# Minibinder substitutions against a RelE/StbE family toxin

The target was the toxin module of a bacterial RelE/StbE family toxin-antitoxin system.

Target sequence: MPQIVFTATALRDLERLREFLRSKNPPAAQRAASAIINTIRKLESYPDIGRPIDDNDFSFRELLIDFGDTGYLAMYQYDGGERLTVLCIRHQKEAGY

Starting binder sequence: MKMSFTEFFRRLLRIANRLARAIKDAVVNGTDPEPTRREAMREMEALVREAFGEDADPDEYLEVFEIQPRVMARKLLERHRRQ

Co-folded model of the target and the binder:
């Protein structure tokens, strides 16, 4: 099982997303944070479930994270090694979904 | 006009991949990767501003841009060594 590592960018993204929800719907912020983390932790067992971002390099993937009517995604890198790196986390609407 | 985040990230990774190949070539062929690194940095900064506006801070993606090319280059060198 790969070890999941978050970049500084991904950690900032988590905090921005959490704070955005707390300003609009505080109870949902706790549930959204849990949904994001729990879905990302599935990558420990299933590191290739994200879909490739680039046709030429399948080590970069995006993982869709469902949460109510607001969806998220995590961009990550995994090349079969001991480490899986979460690079950033965004709303799906920012990604064009 | 802004682009989607997925398109932005794909373009960012293509810049990083070009730098990774230059780093690999530096090890294999003794070339100097620094001109490519400087150009890639300028391209990354321009891409961030194109995607998020002139006030955007390119340093938000610096970790991805500085770390991932070195990781990618190491993998390319491992493949080259196995040939």
């Amino acid at each position: 099982m790969p070890q999941i590592v978050f970049t500084a960018t991904a950690l900032r993204d988590l905090e921005r997303l959490r704070e955005f929800l707390r300003s609009k719907n505080p109870p949902a912020a706790q549930r959204a944070a849990s949904a994001i983390i729990n879905t990302i932790r599935k990558l420990e067992s299933y590191p290739d479930i994200g879909r490739p971002i680039d046709d030429n390099d399948f080590s970069f993937r995006e993982l869709l994270i469902d949460f109510g009517d607001t969806g998220y995604l995590a961009m990550y890198q995994y090349d079969g090694g001991e480490r899986l790196t979460v690079l950033c986390i965004r709303h799906q609407k920012e990604a064009g979904y | 006009m802004k682009m989607s985040f997925t398109e932005f990230f794909r373009r960012l990774l293509r810049i990083a991949n070009r730098l990774a190949r230059a780093i690999k070539d530096a090890v294999v062929n003794g070339t100097d990767p620094e001109p490519t690194r400087r150009e890639a940095m300028r391209e990354m900064e321009a891409l961030v501003r194109e995607a998020f506006g002139e006030d955007a801070d390119p340093d938000e993606y610096l970790e991805v841009f500085e770390i991932q090319p070195r990781v990618m280059a190491r993998k390319l060198l491992e493949r080259h060594r196995r040939q």

Every structure and binding outcome here came from computation rather than experiment.

## Trial 1: T6E, E60D, Y61H

T6E, E60D and Y61H had a predicted consequence for complex formation: a loss. In helix 1, T6 had hydrogen-bonded to target E62. In helix 3, E60 had bonded to target T9 and R16, and Y61 had grazed target R90. The variant could not be placed reliably. A glutamate near target E62 might have been repelled, but no substitution was isolated.

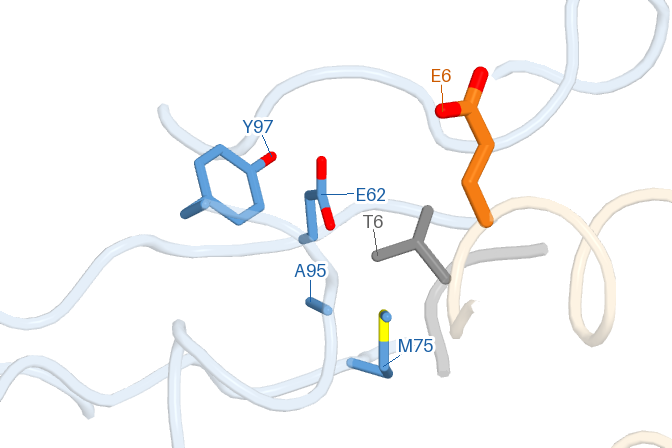
T6E near target E62, M75, A95 and Y97, overlaid on the earlier pose, with the old side chain gray, the new one orange and target residues blue. The close-ups each come from a single predicted structure, whose polar contacts are dashed; the text follows the consensus of the predictions, so the two can differ.

## Trial 2: R10L

Carrying R10L, the design was probably a weaker binder than the incumbent. R10, in helix 1, had rested against target loop residue I53, and the variant had no dependable pose. Leucine could supply grease but no positive charge, which may have mattered beside the acidic target D54.

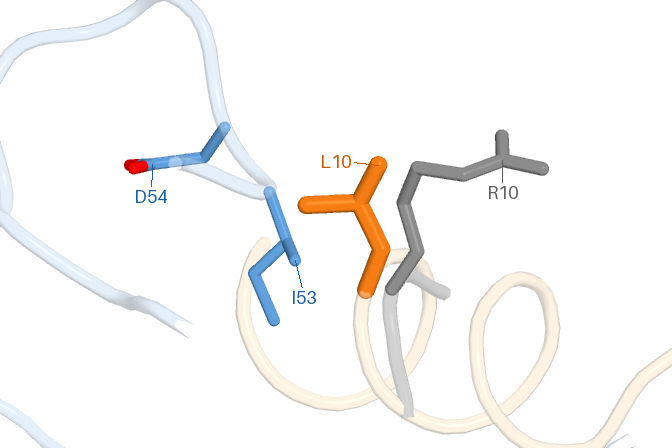
R10L beside target I53 and D54.

## Trial 3: K2R, N17E, E66D

Compared with the incumbent, the binder carrying K2R, N17E and E66D showed a predicted gain in affinity. None of the old residues had made lasting target contact. E17, in helix 1, now hydrogen-bonded to target N56 and lay against target F58. R2 brushed target K93 and G96, while D66 remained uninvolved.

Elsewhere, binder M72 and K75 reached target F58, R10 bonded to the backbone of target I53, and F5 lost a backbone hydrogen bond with target E94. E17 was a plausible contributor, though not tested alone. All three substitutions were carried forward.

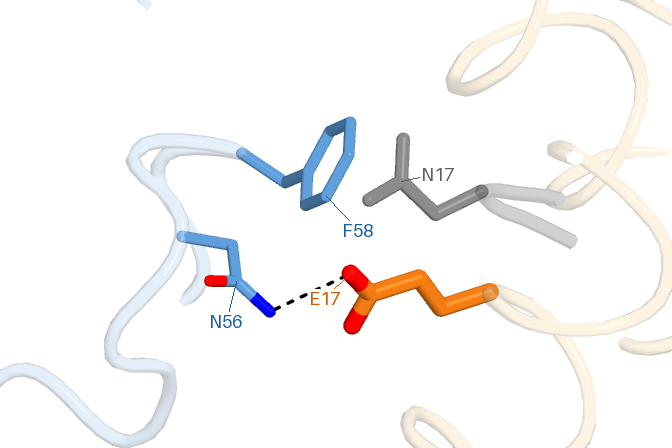
N17E with target N56 and F58.

## Trial 4: F5A, L13Y, M72Q

The modelled effect of F5A, L13Y and M72Q on complex formation was a large loss. In helix 1, F5 had covered target M75, C88, R90 and A95, and L13 had met target I53 and F60. M72, in helix 3, had lain against target F58 and F60. No credible complex emerged, perhaps because these largely nonpolar contacts were disturbed together.

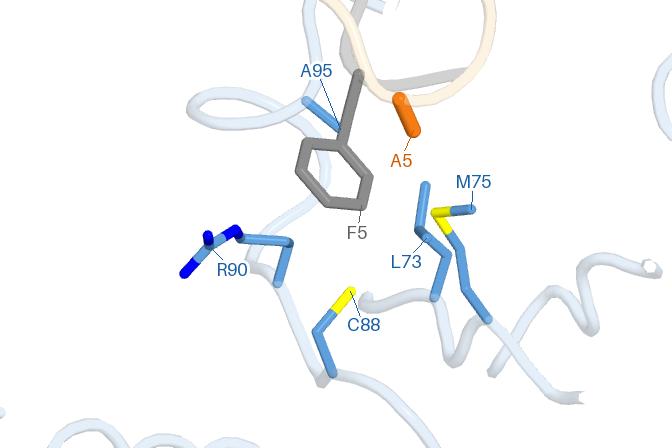
F5A among target L73, M75, C88, R90 and A95.

## Trial 5: M72K

With M72K, the design was probably a much weaker binder than the incumbent. Methionine had sat against the rings of target F58 and F60, and the lysine variant found no reliable position. In this sequence background, a charge beside those rings may have cost more than it returned.

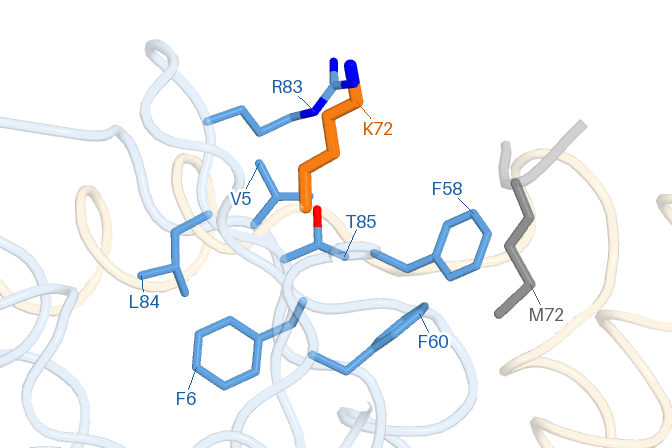
M72K overlaid on the earlier pose, with target residues including F58 and F60.

## Trial 6: L76E

Relative to the incumbent, L76E brought a large loss of predicted affinity. L76, in helix 3, had also leaned on target F58. The variant's pose was unresolved, but a carboxylate was presumably a poor partner for an aromatic ring in an acidic stretch of the target.

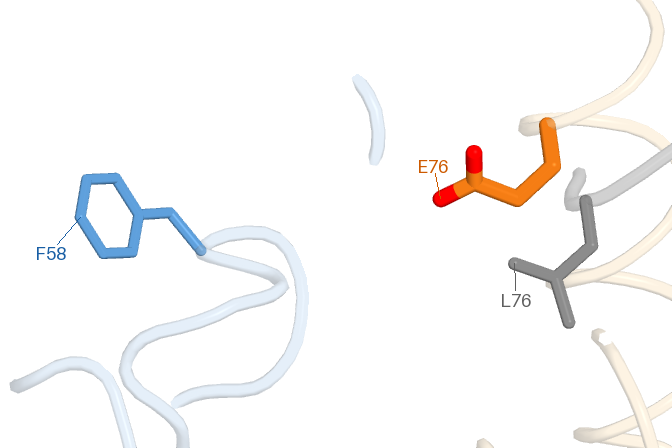
L76E next to target F58.

## Trial 7: Y61R

Y61R had a marked computed consequence for complex formation: a large loss. In the incumbent, Y61 both lay against target strand residue R90 and hydrogen-bonded to it. No trustworthy pose remained. Arginine removed the ring and hydroxyl, and may have set one positive charge against another.

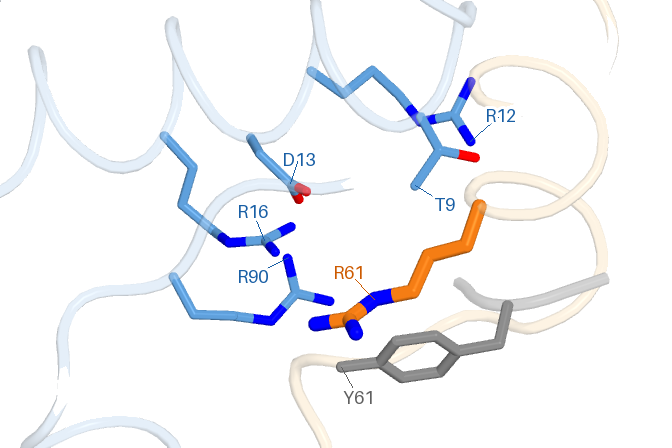
Y61R overlaid on the earlier pose, near target T9, R12, D13, R16 and R90.

## Trial 8: F9D

Carrying F9D, the design was expected to bind far more weakly than the incumbent. F9, in helix 1, had occupied a hydrophobic patch formed by target I53, M75, L87 and C88. The variant could not be positioned with confidence. A small, charged aspartate likely left the patch unfilled and was costly to bury.

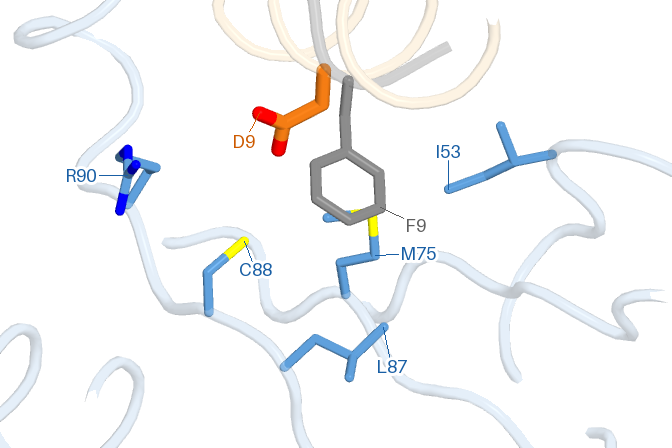
F9D facing target I53, M75, L87, C88 and R90.

## Trial 9: R2Q

Against the incumbent, the binder carrying R2Q showed essentially no change in predicted affinity. R2, in the N-terminal loop, had only skimmed target K93 and G96, and Q2 made no persistent contact. The position seemed peripheral, and the incumbent kept R2.

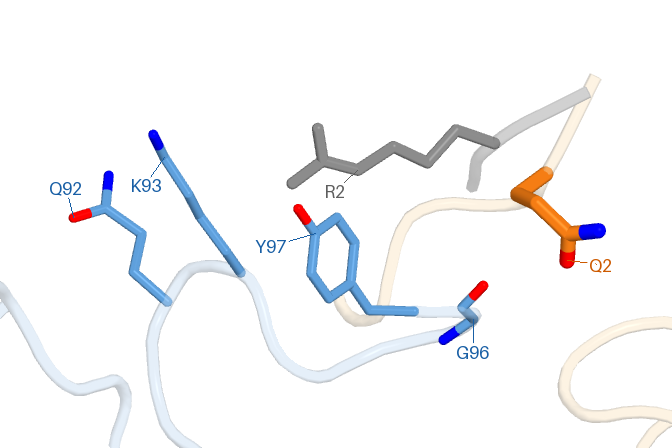
R2Q near target Q92, K93, G96 and Y97.

## Trial 10: R10E, F52Y, K75R

For R10E, F52Y and K75R, the predicted result was a large loss in complex formation. R10 had hydrogen-bonded to the backbone of target I53, F52 in helix 2 had grazed target E94, and K75 in helix 3 had rested on target F58. No dependable pose was found. Reversing the charge at position 10 near an acidic loop was a plausible cause, though it was not isolated.

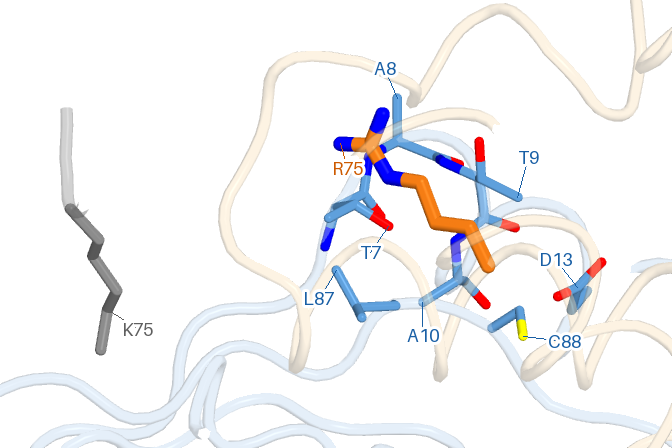
K75R overlaid on the earlier pose, with target T7, A8, T9, A10, D13, L87 and C88.

## Trial 11: R10K, L13F, F52V

With R10K, L13F and F52V, the design was probably a far weaker binder than the incumbent. The variant had no reliable placement. Lysine kept the charge of R10 but may not have reproduced its bond to target I53. Phenylalanine may have crowded the space L13 filled against target I53 and F60, and valine may have disturbed the binder's own packing. These effects could not be separated.

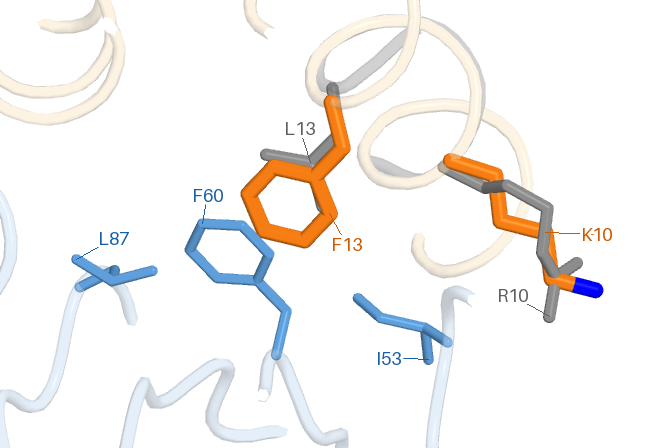
L13F and R10K with target I53, F60 and L87.

## Trial 12: T6D, E63F, K75L

Compared with the incumbent, the binder carrying T6D, E63F and K75L showed a large drop in modelled affinity. T6 had bonded to target E62, and K75 had touched target F58. E63, in helix 3, had hydrogen-bonded to the backbone of target A8 and T9, at the start of a helix, where a carboxylate is well suited. Phenylalanine could not accept those bonds, and D6 again put an acid near target E62. Either may explain why no convincing complex formed.

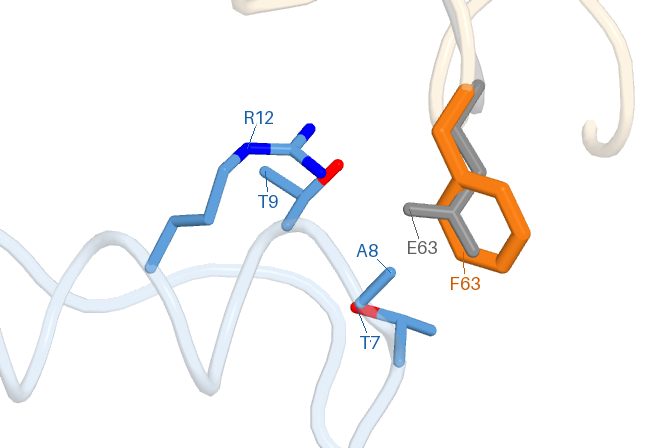
E63F overlaid on the earlier pose, beside target T7, A8, T9 and R12.

## Trial 13: Q68M

Q68M had a predicted consequence for complex formation: a large gain. Both the old and new residues, in helix 3, lay against target strand residue F60. Methionine offered a similar reach without a polar amide, which probably suited the ring better.

Binder F9 also reached target F60, T6 met target I53, and L13 met target D54. R10 lost its bond to target I53, and E63 lost part of its hold on target A8 and T9. Q68M joined the incumbent.

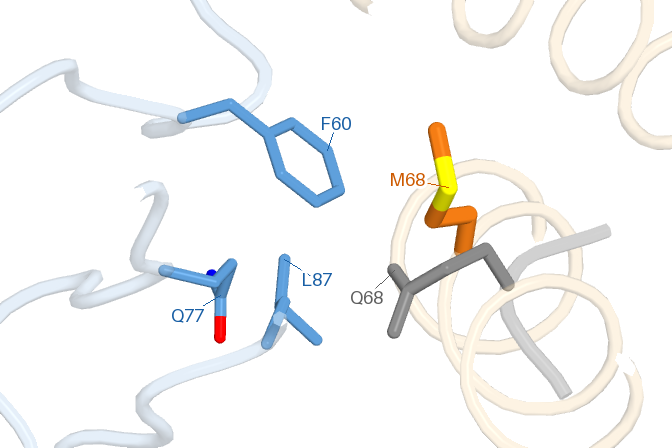
Q68M with target F60, Q77 and L87.

## Trial 14: M44K, P69V, M72K

Carrying M44K, P69V and M72K, the design was probably a stronger binder than the incumbent. Positions 44, in helix 2, and 69, in helix 3, made no lasting target contact before or after. K72 no longer touched target F58, but stayed against target F60 and formed a salt bridge with target D54. Binder E63 regained target A8, while F5, T6 and F9 shed contact with target L73, I53 and F60, respectively. Binder E17 and E60 now sat near like charges, target D54 and D13.

M72K alone had been strongly unfavorable in trial 5, so context evidently mattered. M68, or replacing a helix-distorting proline, may have let the lysine settle productively. All three substitutions were retained.

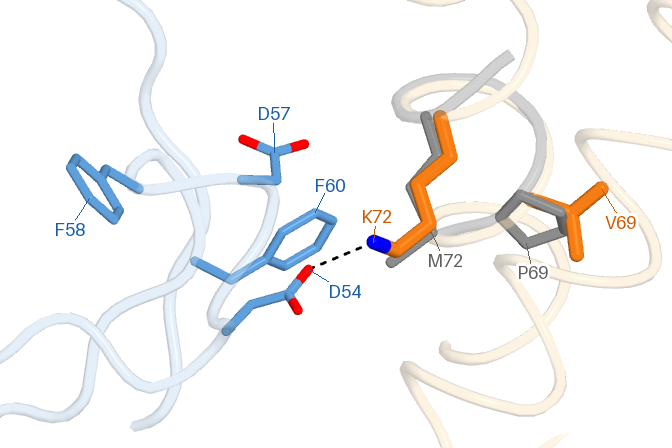
M72K and P69V with target D54, D57, F58 and F60.

## Trial 15: F5Q

Relative to the incumbent, the binder carrying F5Q showed a loss of predicted affinity. Q5 touched target L73 and R90 but gave up the ring's contacts with target M75 and C88. Binder F9 also left target L87, and Y61 left target T9. New contacts, including a hydrogen bond from T6 to target R51, apparently did not repay the lost hydrophobic packing.

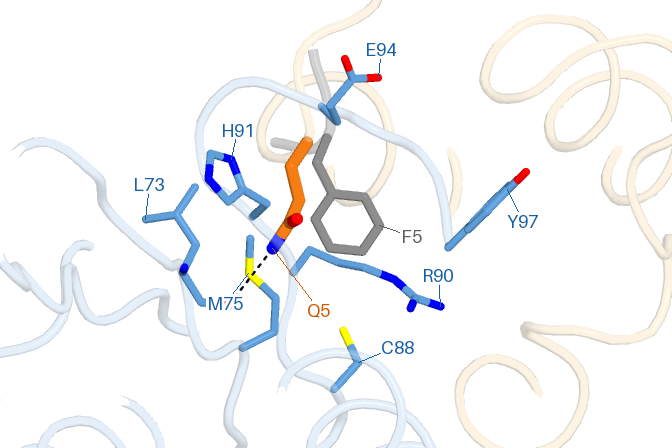
F5Q among target residues including L73, M75, C88 and R90.

## Trial 16: R21F, E60M, E63Y

The computed effect of R21F, E60M and E63Y on complex formation was a loss. F21, in helix 1, dropped a faint contact with target N56. M60 removed the like-charge pairing with target D13 but only brushed target R12. Y63 still touched target A8, yet lost the hydrogen bonds to target A8 and T9. That seemed the likeliest cost, even though binder E17 regained its bond to target N56.

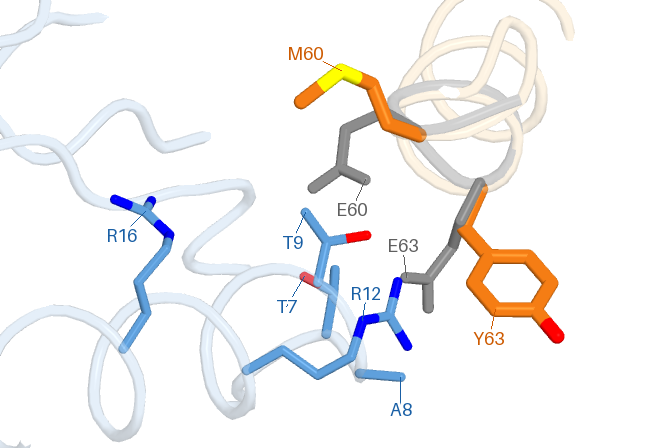
E63Y and E60M near target T7, A8, T9, R12 and R16.

## Trial 17: S4Y, F9W, K72L

With S4Y, F9W and K72L, the design was expected to bind more weakly than the incumbent. Y4, in the N-terminal loop, lost a slight contact with target Y97. W9 kept target M75 and C88 but lost target I53 and L87, suggesting a poorer fit for the larger ring. L72 stayed against target F60 without the salt bridge to target D54. No single substitution could be assigned the loss.

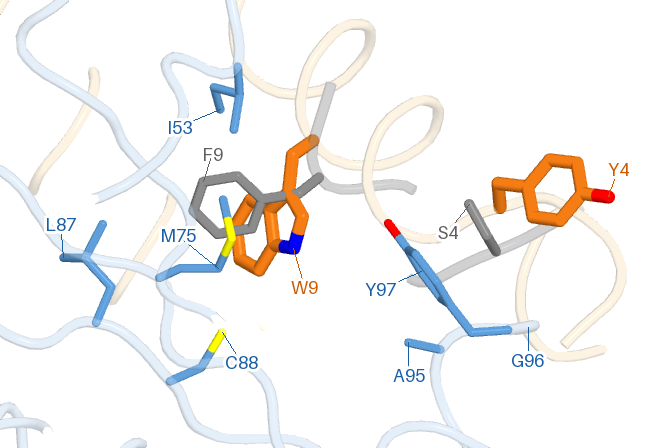
F9W and S4Y with target I53, M75, L87, C88, A95, G96 and Y97.

## The final design

The best design came from trial 14 and carried K2R, N17E, M44K, E66D, Q68M, P69V and M72K. It had a confidently modelled interface and was predicted to bind far better than the start.

Final binder sequence: MRMSFTEFFRRLLRIAERLARAIKDAVVNGTDPEPTRREAMREKEALVREAFGEDADPDEYLEVFDIMVRVKARKLLERHRRQ

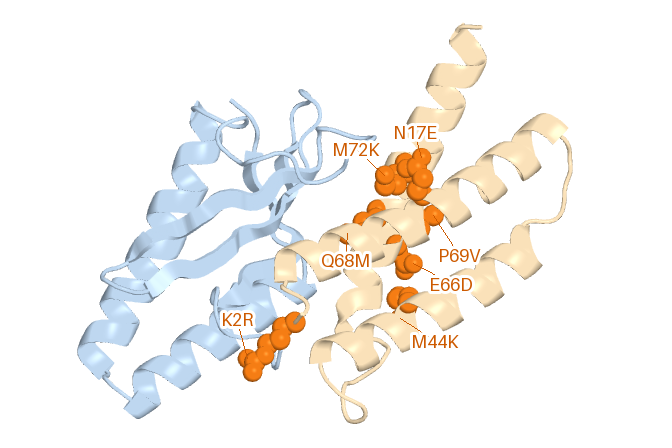
The final complex, with the target pale blue, the binder pale orange and side chains that differ from the start as orange spheres.

## What this target wanted

The predictions favored a hydrophobic center supplied by binder helices 1 and 3. F5 and F9 covered target M75 and C88, V64 and I67 met target L87, and L13, M68 and V71 surrounded target F60. Phenylalanine suited positions 5 and 9, and methionine in place of glutamine at 68 gave the clearest single gain.

Around that center, they favored matched polar partners: T6 for target E62, R10 for the backbone of target I53, Y61 for target R90, and E63 for target A8 and T9. Binder K72, R74 and K75 paired with target D54, D79 and D57, respectively, although K72 appeared in an improved design only alongside M68, V69 and K44.

The predictions disfavored polar replacements for F5, acids at 9 or 76, leucine at 10 and arginine at 61. Less certainly, because they came with other substitutions, acids at 6 or 10, larger rings at 9 or 13, and aromatics at 63 also looked best avoided.